The target was an HTH marR-type domain-containing protein.

Target sequence: MNTSIPSEQSAILAQSLQTAMRKLRRRLRQQSTLSELSASQLAVLHHLENEGAETVSALARSEGIRPQSMAAIVNSLMAAGFITGNPDPNDGRQTLLSLTDAWYAWVMPRRALRKDWLTRSISASLSEDEQETLSQAISLINRLTDDASNGK

Starting binder sequence: SPSPKQIVSKLLRSAGRLMRRLLRRDAGDDVDVDKAVAADDDDELEGFSDEAIFATRLVAFLPDLYEILSQ

In silico complex, binder last:
């Protein structure tokens, strides 16, 4: 384990990575209408997509926010028609939230546009050797984002 | 075994919790997290620690990665 002060190169790389991520995010959002949804809204939608139906309290715990704040996010998504609620069969005082067909009808064409743009951009702008370098860089970024690496 | 999409979703939740803790540490409980995540340049996040900015940029990027993997 290295307990030394980080090198100047590491500090420059950290700043450069932050800048690159911001620029890439901006271009990706230009290719889709996901900019119409806040980060908090997307987090809930993605959570429900991956974990299935959940209560507001379970969502709040998983996302690390207060139940009142989660309720506001949920209400906005219900108003948009992207999620719906039904009584929890295991606890009738709780509402289970799930994604609607309207969400999938809205998001699936947008996913296709984003994938299409990114695939074309990589193919048009990067050589085969550069694509391999990018693949290796993605592997390194995954190592930085690993729960063990990020737990500090 | 978890798919890449599931891995990104779990990472987004962890990064989100970290980001919220750091932003609240640096600017108090009233910080507008969605505004911080939506910021287009580093000047809008002036005054936050490098760790908070990094976590915020990660939280801003991971939903887009999730969407790409959801094809």
């Amino acid at each position: 384990m290295n307990t030394s002060i980080p090198s100047e190169q590491s500090a420059i790389l950290a700043q450069s990575l932050q800048t690159a991520m911001r620029k890439l995010r901006r271009r990706l959002r230009q290719q889709s209408t996901l900019s119409e949804l806040s980060a908090s809204q997307l987090a809930v939608l993605h959570h429900l997509e991956n974990e299935g139906a959940e209560t507001v309290s379970a969502l709040a715990r998983s996302e690390g926010i207060r139940p009142q704040s989660m309720a506001a996010i949920v209400n906005s998504l219900m108003a948009a028609g992207f999620i719906t609620g039904n009584p929890d069969p295991n606890d009738g005082r709780q509402t289970l939230l799930s994604l609607t067909d309207a969400w999938y009808a809205w998001v699936m064409p947008r996913r296709a546009l984003r994938k299409d743009w990114l695939t074309r951009s990589i193919s048009a702008s990067l050589s085969e050797d550069e694509q391999e370098t990018l693949s290796q860089a993605i592997s390194l970024i995954n190592r930085l984002t690993d729960d063990a690496s990020n737990g500090k | 075994s978890p798919s890449p999409k599931q891995i990104v979703s779990k990472l987004l939740r962890s990064a989100g919790r970290l980001m919220r803790r750091l932003l609240r540490r640096d600017a108090g409980d009233d910080v507008d997290v969605d505004k911080a995540v939506a910021a287009d340049d580093d000047d809008e996040l002036e005054g936050f620690s490098d760790e908070a900015i990094f976590a915020t940029r990660l939280v801003a990027f991971l939903p887009d990665l999730y969407e790409i993997l959801s094809q």

Every structure and binding outcome here was computed, and none was measured.

Candidate 1 carried Y66→Q in binder helix 3, and the prediction was weaker binding. The tyrosine had rested against target H46, E49 and N50 and hydrogen-bonded to E49 and N50. No reliable pose emerged with glutamine, which can hydrogen-bond but has no ring, so the aromatic contact may have mattered. The starting design remained the parent sequence.

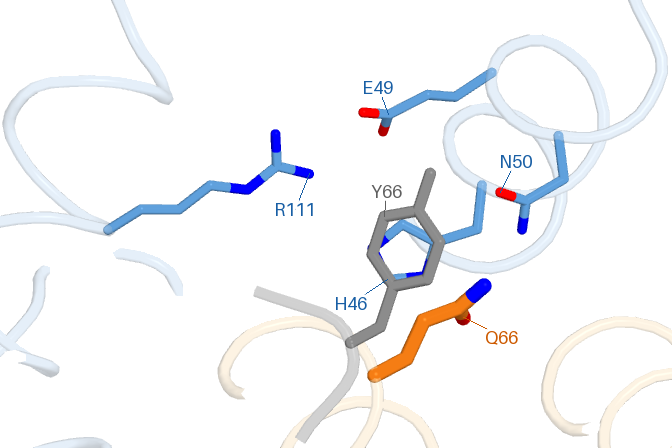
Binder edit Y66→Q, with the old side chain in gray, the new one in orange, and target H46, E49, N50 and R111 in blue. Only one of the repeated predictions is pictured each time, with dashes for its possible hydrogen bonds; the description keeps to bonds found in a majority of the models.

Candidate 2, L12→N in binder helix 1, was predicted to bind more strongly. The leucine had only grazed target H46, and the asparagine only grazed target A43. Elsewhere, binder P63 gained contact with target A39, while binder D34 lost its interactions with target S38 and the S40 backbone. These shifts did not clearly explain the gain. This candidate became the parent sequence.

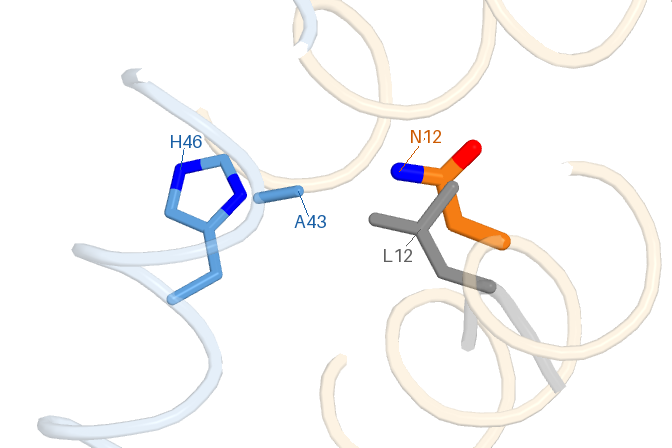
Binder edit L12→N beside target A43 and H46.

Swapped into the parent sequence as candidate 3, K5→L/A15→K severely impaired predicted binding. In binder helix 1, K5 had formed a salt bridge with target E49, and A15 had brushed target T145. The new complex could not be placed with confidence. Losing the charge pair or accommodating a long lysine could have been responsible, and both edits were dropped.

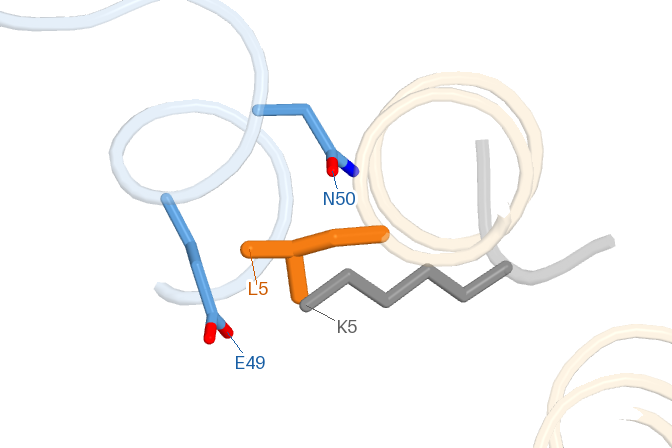
Binder edit K5→L near target E49 and N50, with the variant laid onto the parent sequence's pose.

For candidate 4, Y66→H, the prediction was about the same binding. The histidine kept the contact with target H46 and the hydrogen bond to target N50, but no longer engaged target E49. Binder F54 and L58 also lost contact with target L17 and M21, respectively. Set beside the glutamine result, this suggested that a ring against H46 mattered more than the bond to E49. The parent sequence kept Y66.

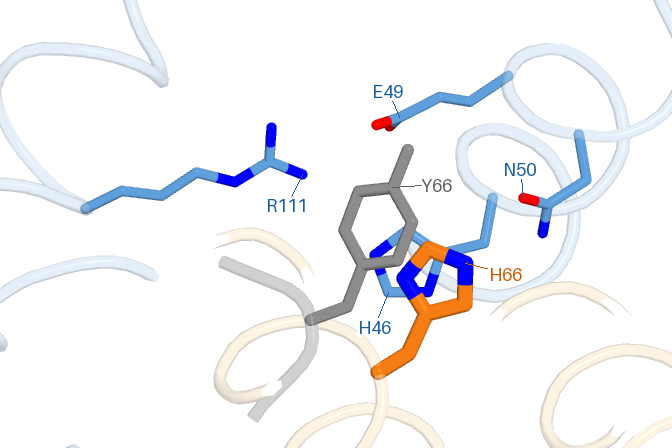
Binder edit Y66→H with target H46, E49, N50 and R111.

Candidate 5, R20→Y in binder helix 1, was expected to bind about as strongly as the parent sequence. Tyrosine preserved the arginine's contact with target I65 but gave up its hydrogen bond to the target E63 backbone. Binder R13 lost contact with target S62, while binder D29 gained a salt bridge with target R66, perhaps offsetting the losses. The edit was not kept.

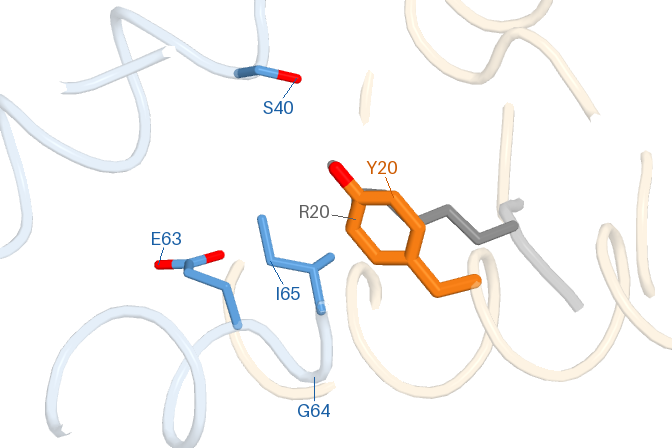
Binder edit R20→Y among target S40, E63, G64 and I65.

Introduced together as candidate 6, L58→F/Y66→H weakened modelled binding. Binder L58, in helix 3, had lain against target M21, and binder Y66 against target H46, E49 and N50. No dependable pose showed what replaced those contacts. Since Y66→H alone had been tolerated, suspicion fell on the bulkier phenylalanine or on the combination. The parent sequence was unchanged.

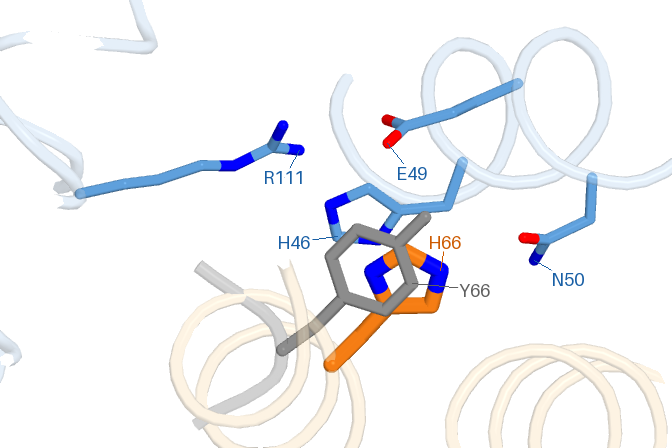
The binder's Y66→H edit in candidate 6, with target H46, E49, N50 and R111.

With candidate 7, E67→P, the prediction was far weaker binding. From binder helix 3, the glutamate had touched target L34, hydrogen-bonded to target H46 and formed a salt bridge with target R111. The proline variant had no trustworthy pose. Proline's side chain offers neither polar interaction and tends to disrupt helices, so both effects may have contributed. The edit was discarded.

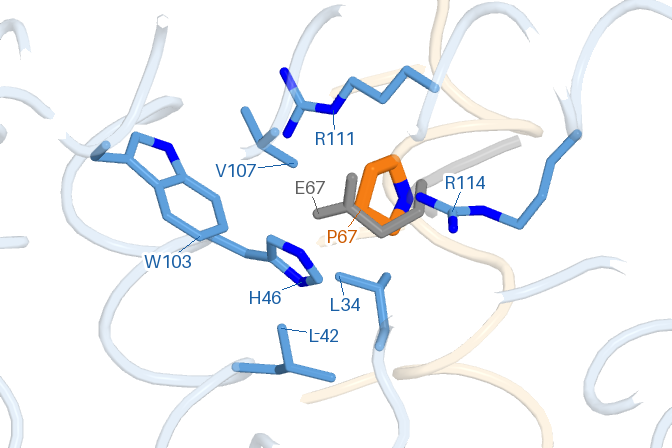
Binder edit E67→P, overlaid on the parent sequence's pose, with target L34, L42, H46, W103, V107, R111 and R114.

Candidate 8, R20→W/R21→H in binder helix 1, was computed to bind about as strongly as the parent sequence. Like tyrosine before it, tryptophan stayed against target I65 without the hydrogen bond to the target E63 backbone. Binder position 21 made no lasting contact with either side chain. Binder F54 and L58 again lost contact with target L17 and M21. Neither edit was carried forward.

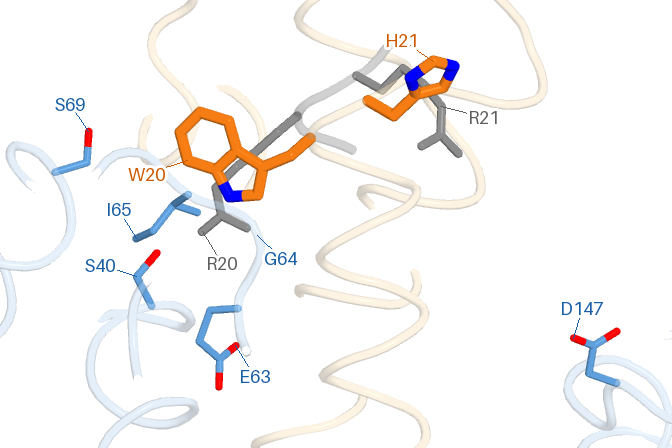
Binder edits R20→W/R21→H with target S40, E63, G64, I65, S69 and D147.

Placed in the parent sequence as candidate 9, I68→L left predicted binding essentially unaltered. Both side chains reached from binder helix 3 to target L28, R114 and L118. The site appeared to accept a hydrophobic residue of this size with either branching pattern. The binder retained I68.

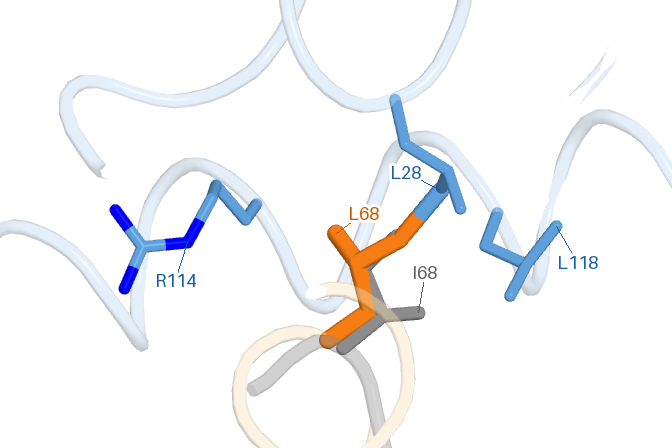
Binder edit I68→L beside target L28, R114 and L118.

Candidate 10 carried L18→E/E67→R, and the prediction was much poorer binding. Binder L18, in helix 1, had made no persistent target contact, whereas binder E67 had bonded to target H46 and R111. No convincing pose was found for the variant. Arginine at position 67 would face a like charge in target R111, a plausible cause, although harm from L18→E could not be excluded. Both edits were set aside.

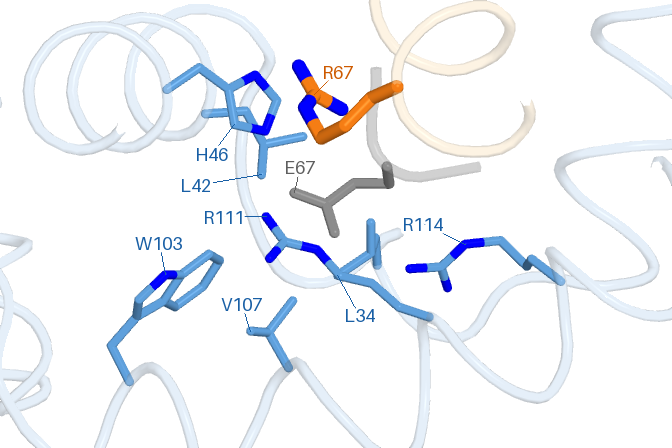
Binder edit E67→R, overlaid on the parent sequence's pose, with target L34, L42, H46, W103, V107, R111 and R114.

Candidate 11, S14→T/P63→Y, was predicted to bind more strongly. Binder position 14, in helix 1, had no steady partner before or after. In binder helix 3, P63 had touched target A39 and L42. Tyrosine kept these contacts, extended to target A43 and H46, and hydrogen-bonded to the A39 backbone.

Binder R17 and D34 also gained contact with target G64 and S38, respectively. A salt bridge formed between binder D29 and target R66, while that between binder K5 and target E49 disappeared. The tyrosine's wider reach seemed the likelier source of the gain, but neither edit was tried alone. Both entered the parent sequence.

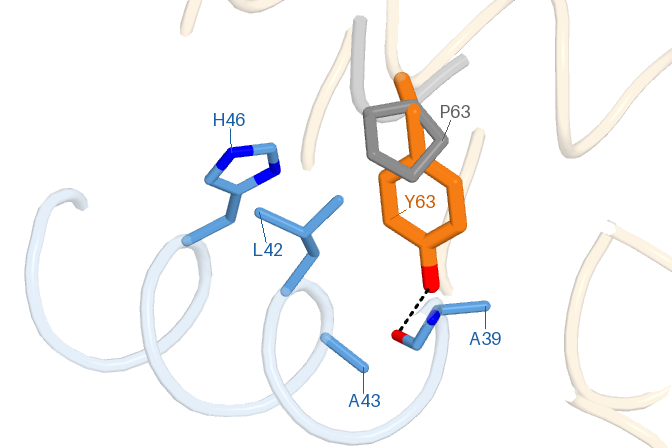
Binder edit P63→Y with target A39, L42, A43 and H46.

Swapped into the parent sequence as candidate 12, T14→P impaired computed binding. Neither residue held a target contact, but hydrogen bonds vanished between binder R13 and target H47, the binder A38 backbone and target R29, and binder Y63 and the target A39 backbone. Binder K5 also approached the like-charged target R111. Proline may have distorted helix 1 and disturbed the interface indirectly. The binder kept T14.

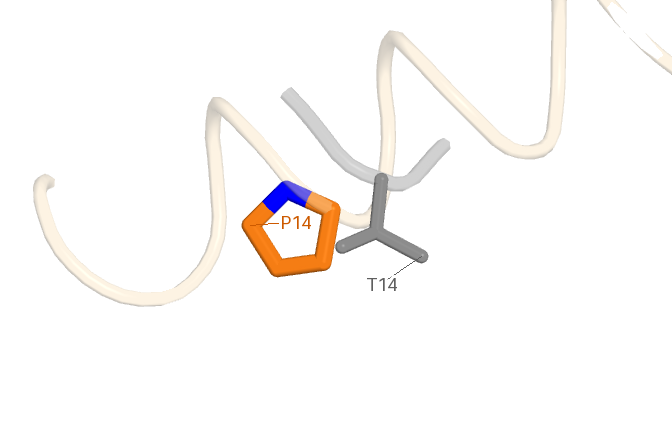
Binder edit T14→P, with no target residue near enough to draw.

For candidate 13, S9→A/R17→K/D34→E, the prediction was weaker binding. In binder helix 1, alanine only skimmed target N50, where serine had rested, while lysine reproduced arginine's contacts with target S62, E63 and G64. In binder helix 2, the longer glutamate kept the hydrogen bonds to target S40 but exchanged the bond to target S38 for one to the target A39 backbone. Positions 9 and 34 thus seemed the likelier causes, though no edit was isolated. All were dropped.

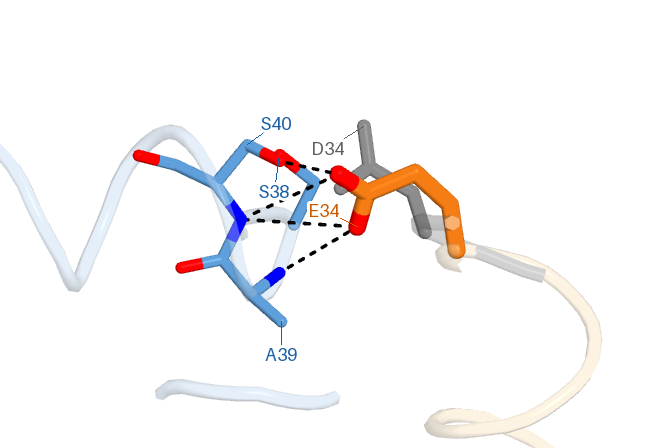
Binder edit D34→E beside target S38, A39 and S40.

Candidate 14, R17→L, was expected to bind about as strongly as the parent sequence. Leucine still touched target E63 but lost the contact with target G64 and the hydrogen bond to the target S62 backbone. Binder R20 switched its hydrogen bond from the target E63 backbone to target S40, and binder K5 recovered its salt bridge with target E49. Arginine seemed dispensable at position 17, but the parent sequence stayed as it was.

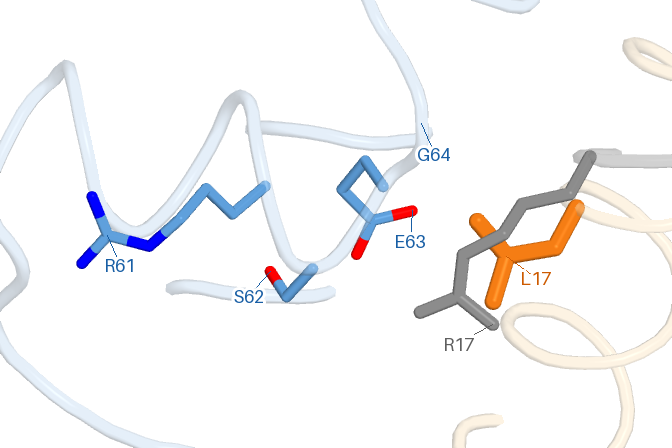
Binder edit R17→L with target R61, S62, E63 and G64.

Introduced as candidate 15, D34→Y sharply reduced predicted binding. The aspartate had hydrogen-bonded to target S38 and to both the side chain and backbone of target S40. Tyrosine merely leaned on target S40 and I65. Binder R13 also lost its packing against target H47 and its salt bridge with target E63, and binder R17 no longer lay against target G64. A short carboxylate suits the exposed hydrogen-bond donors at the start of a helix, which probably explained why a bulky ring substituted poorly here. The binder kept D34.

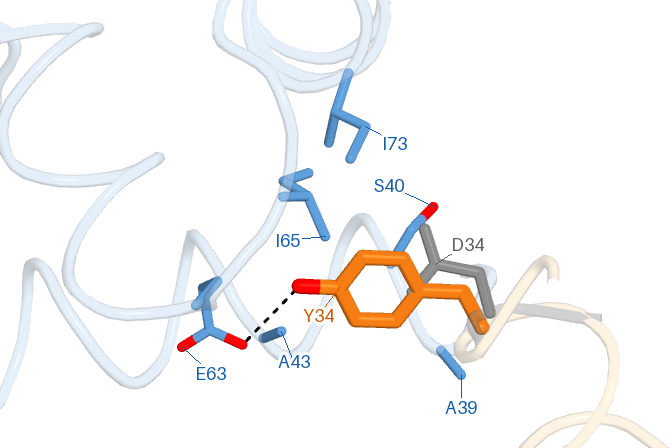
Binder edit D34→Y, with the old binder laid onto the new pose, among target A39, S40, A43, E63, I65 and I73.

Candidate 16 carried R17→N/R57→L/F61→I, and the prediction was far stronger binding. Binder N17 hydrogen-bonded to the backbone of target G64 as well as S62. In binder helix 3, R57 had sat near the like-charged target R25, whereas leucine nestled against target M21, R22 and R25. Binder F61 had lacked a stable contact in the parent sequence, but isoleucine met target M21, L24, R25 and L28.

Binder I53 also reached target Q18, and the binder A39 backbone bonded to target R29. Against this, binder K5 neared the positive target R111, and binder Q71 lost its packing against target R111 and K115. Relief of charge repulsion and a closer hydrophobic fit plausibly drove the gain, although no single edit could be credited. All three were kept.

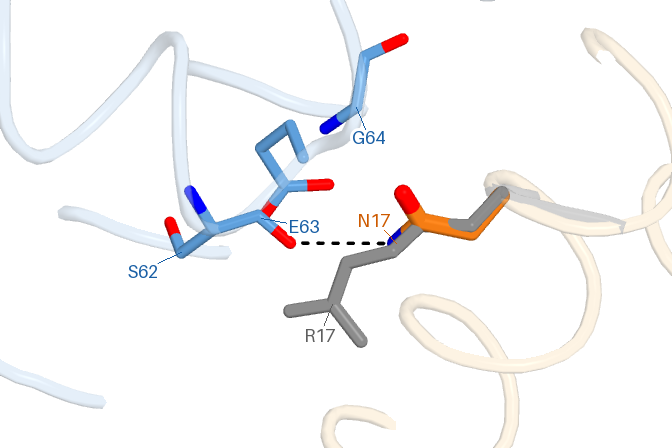
Binder edit R17→N, with the old binder laid onto the new pose, beside target S62, E63 and G64.

Candidate 16 was the best design overall, differing from the start by L12→N/S14→T/R17→N/R57→L/F61→I/P63→Y. It was predicted to bind far better than the starting binder, with a confidently modelled interface.

Final binder sequence: SPSPKQIVSKLNRTAGNLMRRLLRRDAGDDVDVDKAVAADDDDELEGFSDEAIFATLLVAILYDLYEILSQ

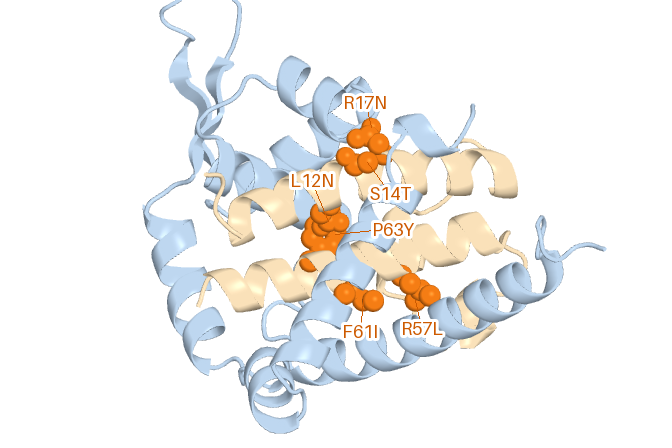
The whole final complex, with the target in pale blue, the binder in pale orange and side chains that differ from the start as orange spheres.

The predictions favored a binder whose helix 3 carried much of the interface. Aliphatic side chains at binder positions 57, 58 and 61 covered the target surface around M21, L24, R25 and L28, and either isoleucine or leucine at binder 68 met target L118. Around target H46, the favored binder residues were tyrosine at 63, a hydrogen-bonding ring at 66, and glutamate at 67, paired with target R111. In binder helix 2, aspartate at 34 suited target S38 and S40. Binder helix 1 was more permissive at 17 and 20, and asparagine was preferred to leucine at 12 for unclear reasons.

The predictions disfavored proline at binder positions 14 and 67, glutamine at 66 and a bulky ring at 34. Less certainly, because the evidence came from combined edits, they also argued against positive charge at binder 57 or 67, where it faced target arginines, against phenylalanine at 58, and against the K5→L/A15→K pair.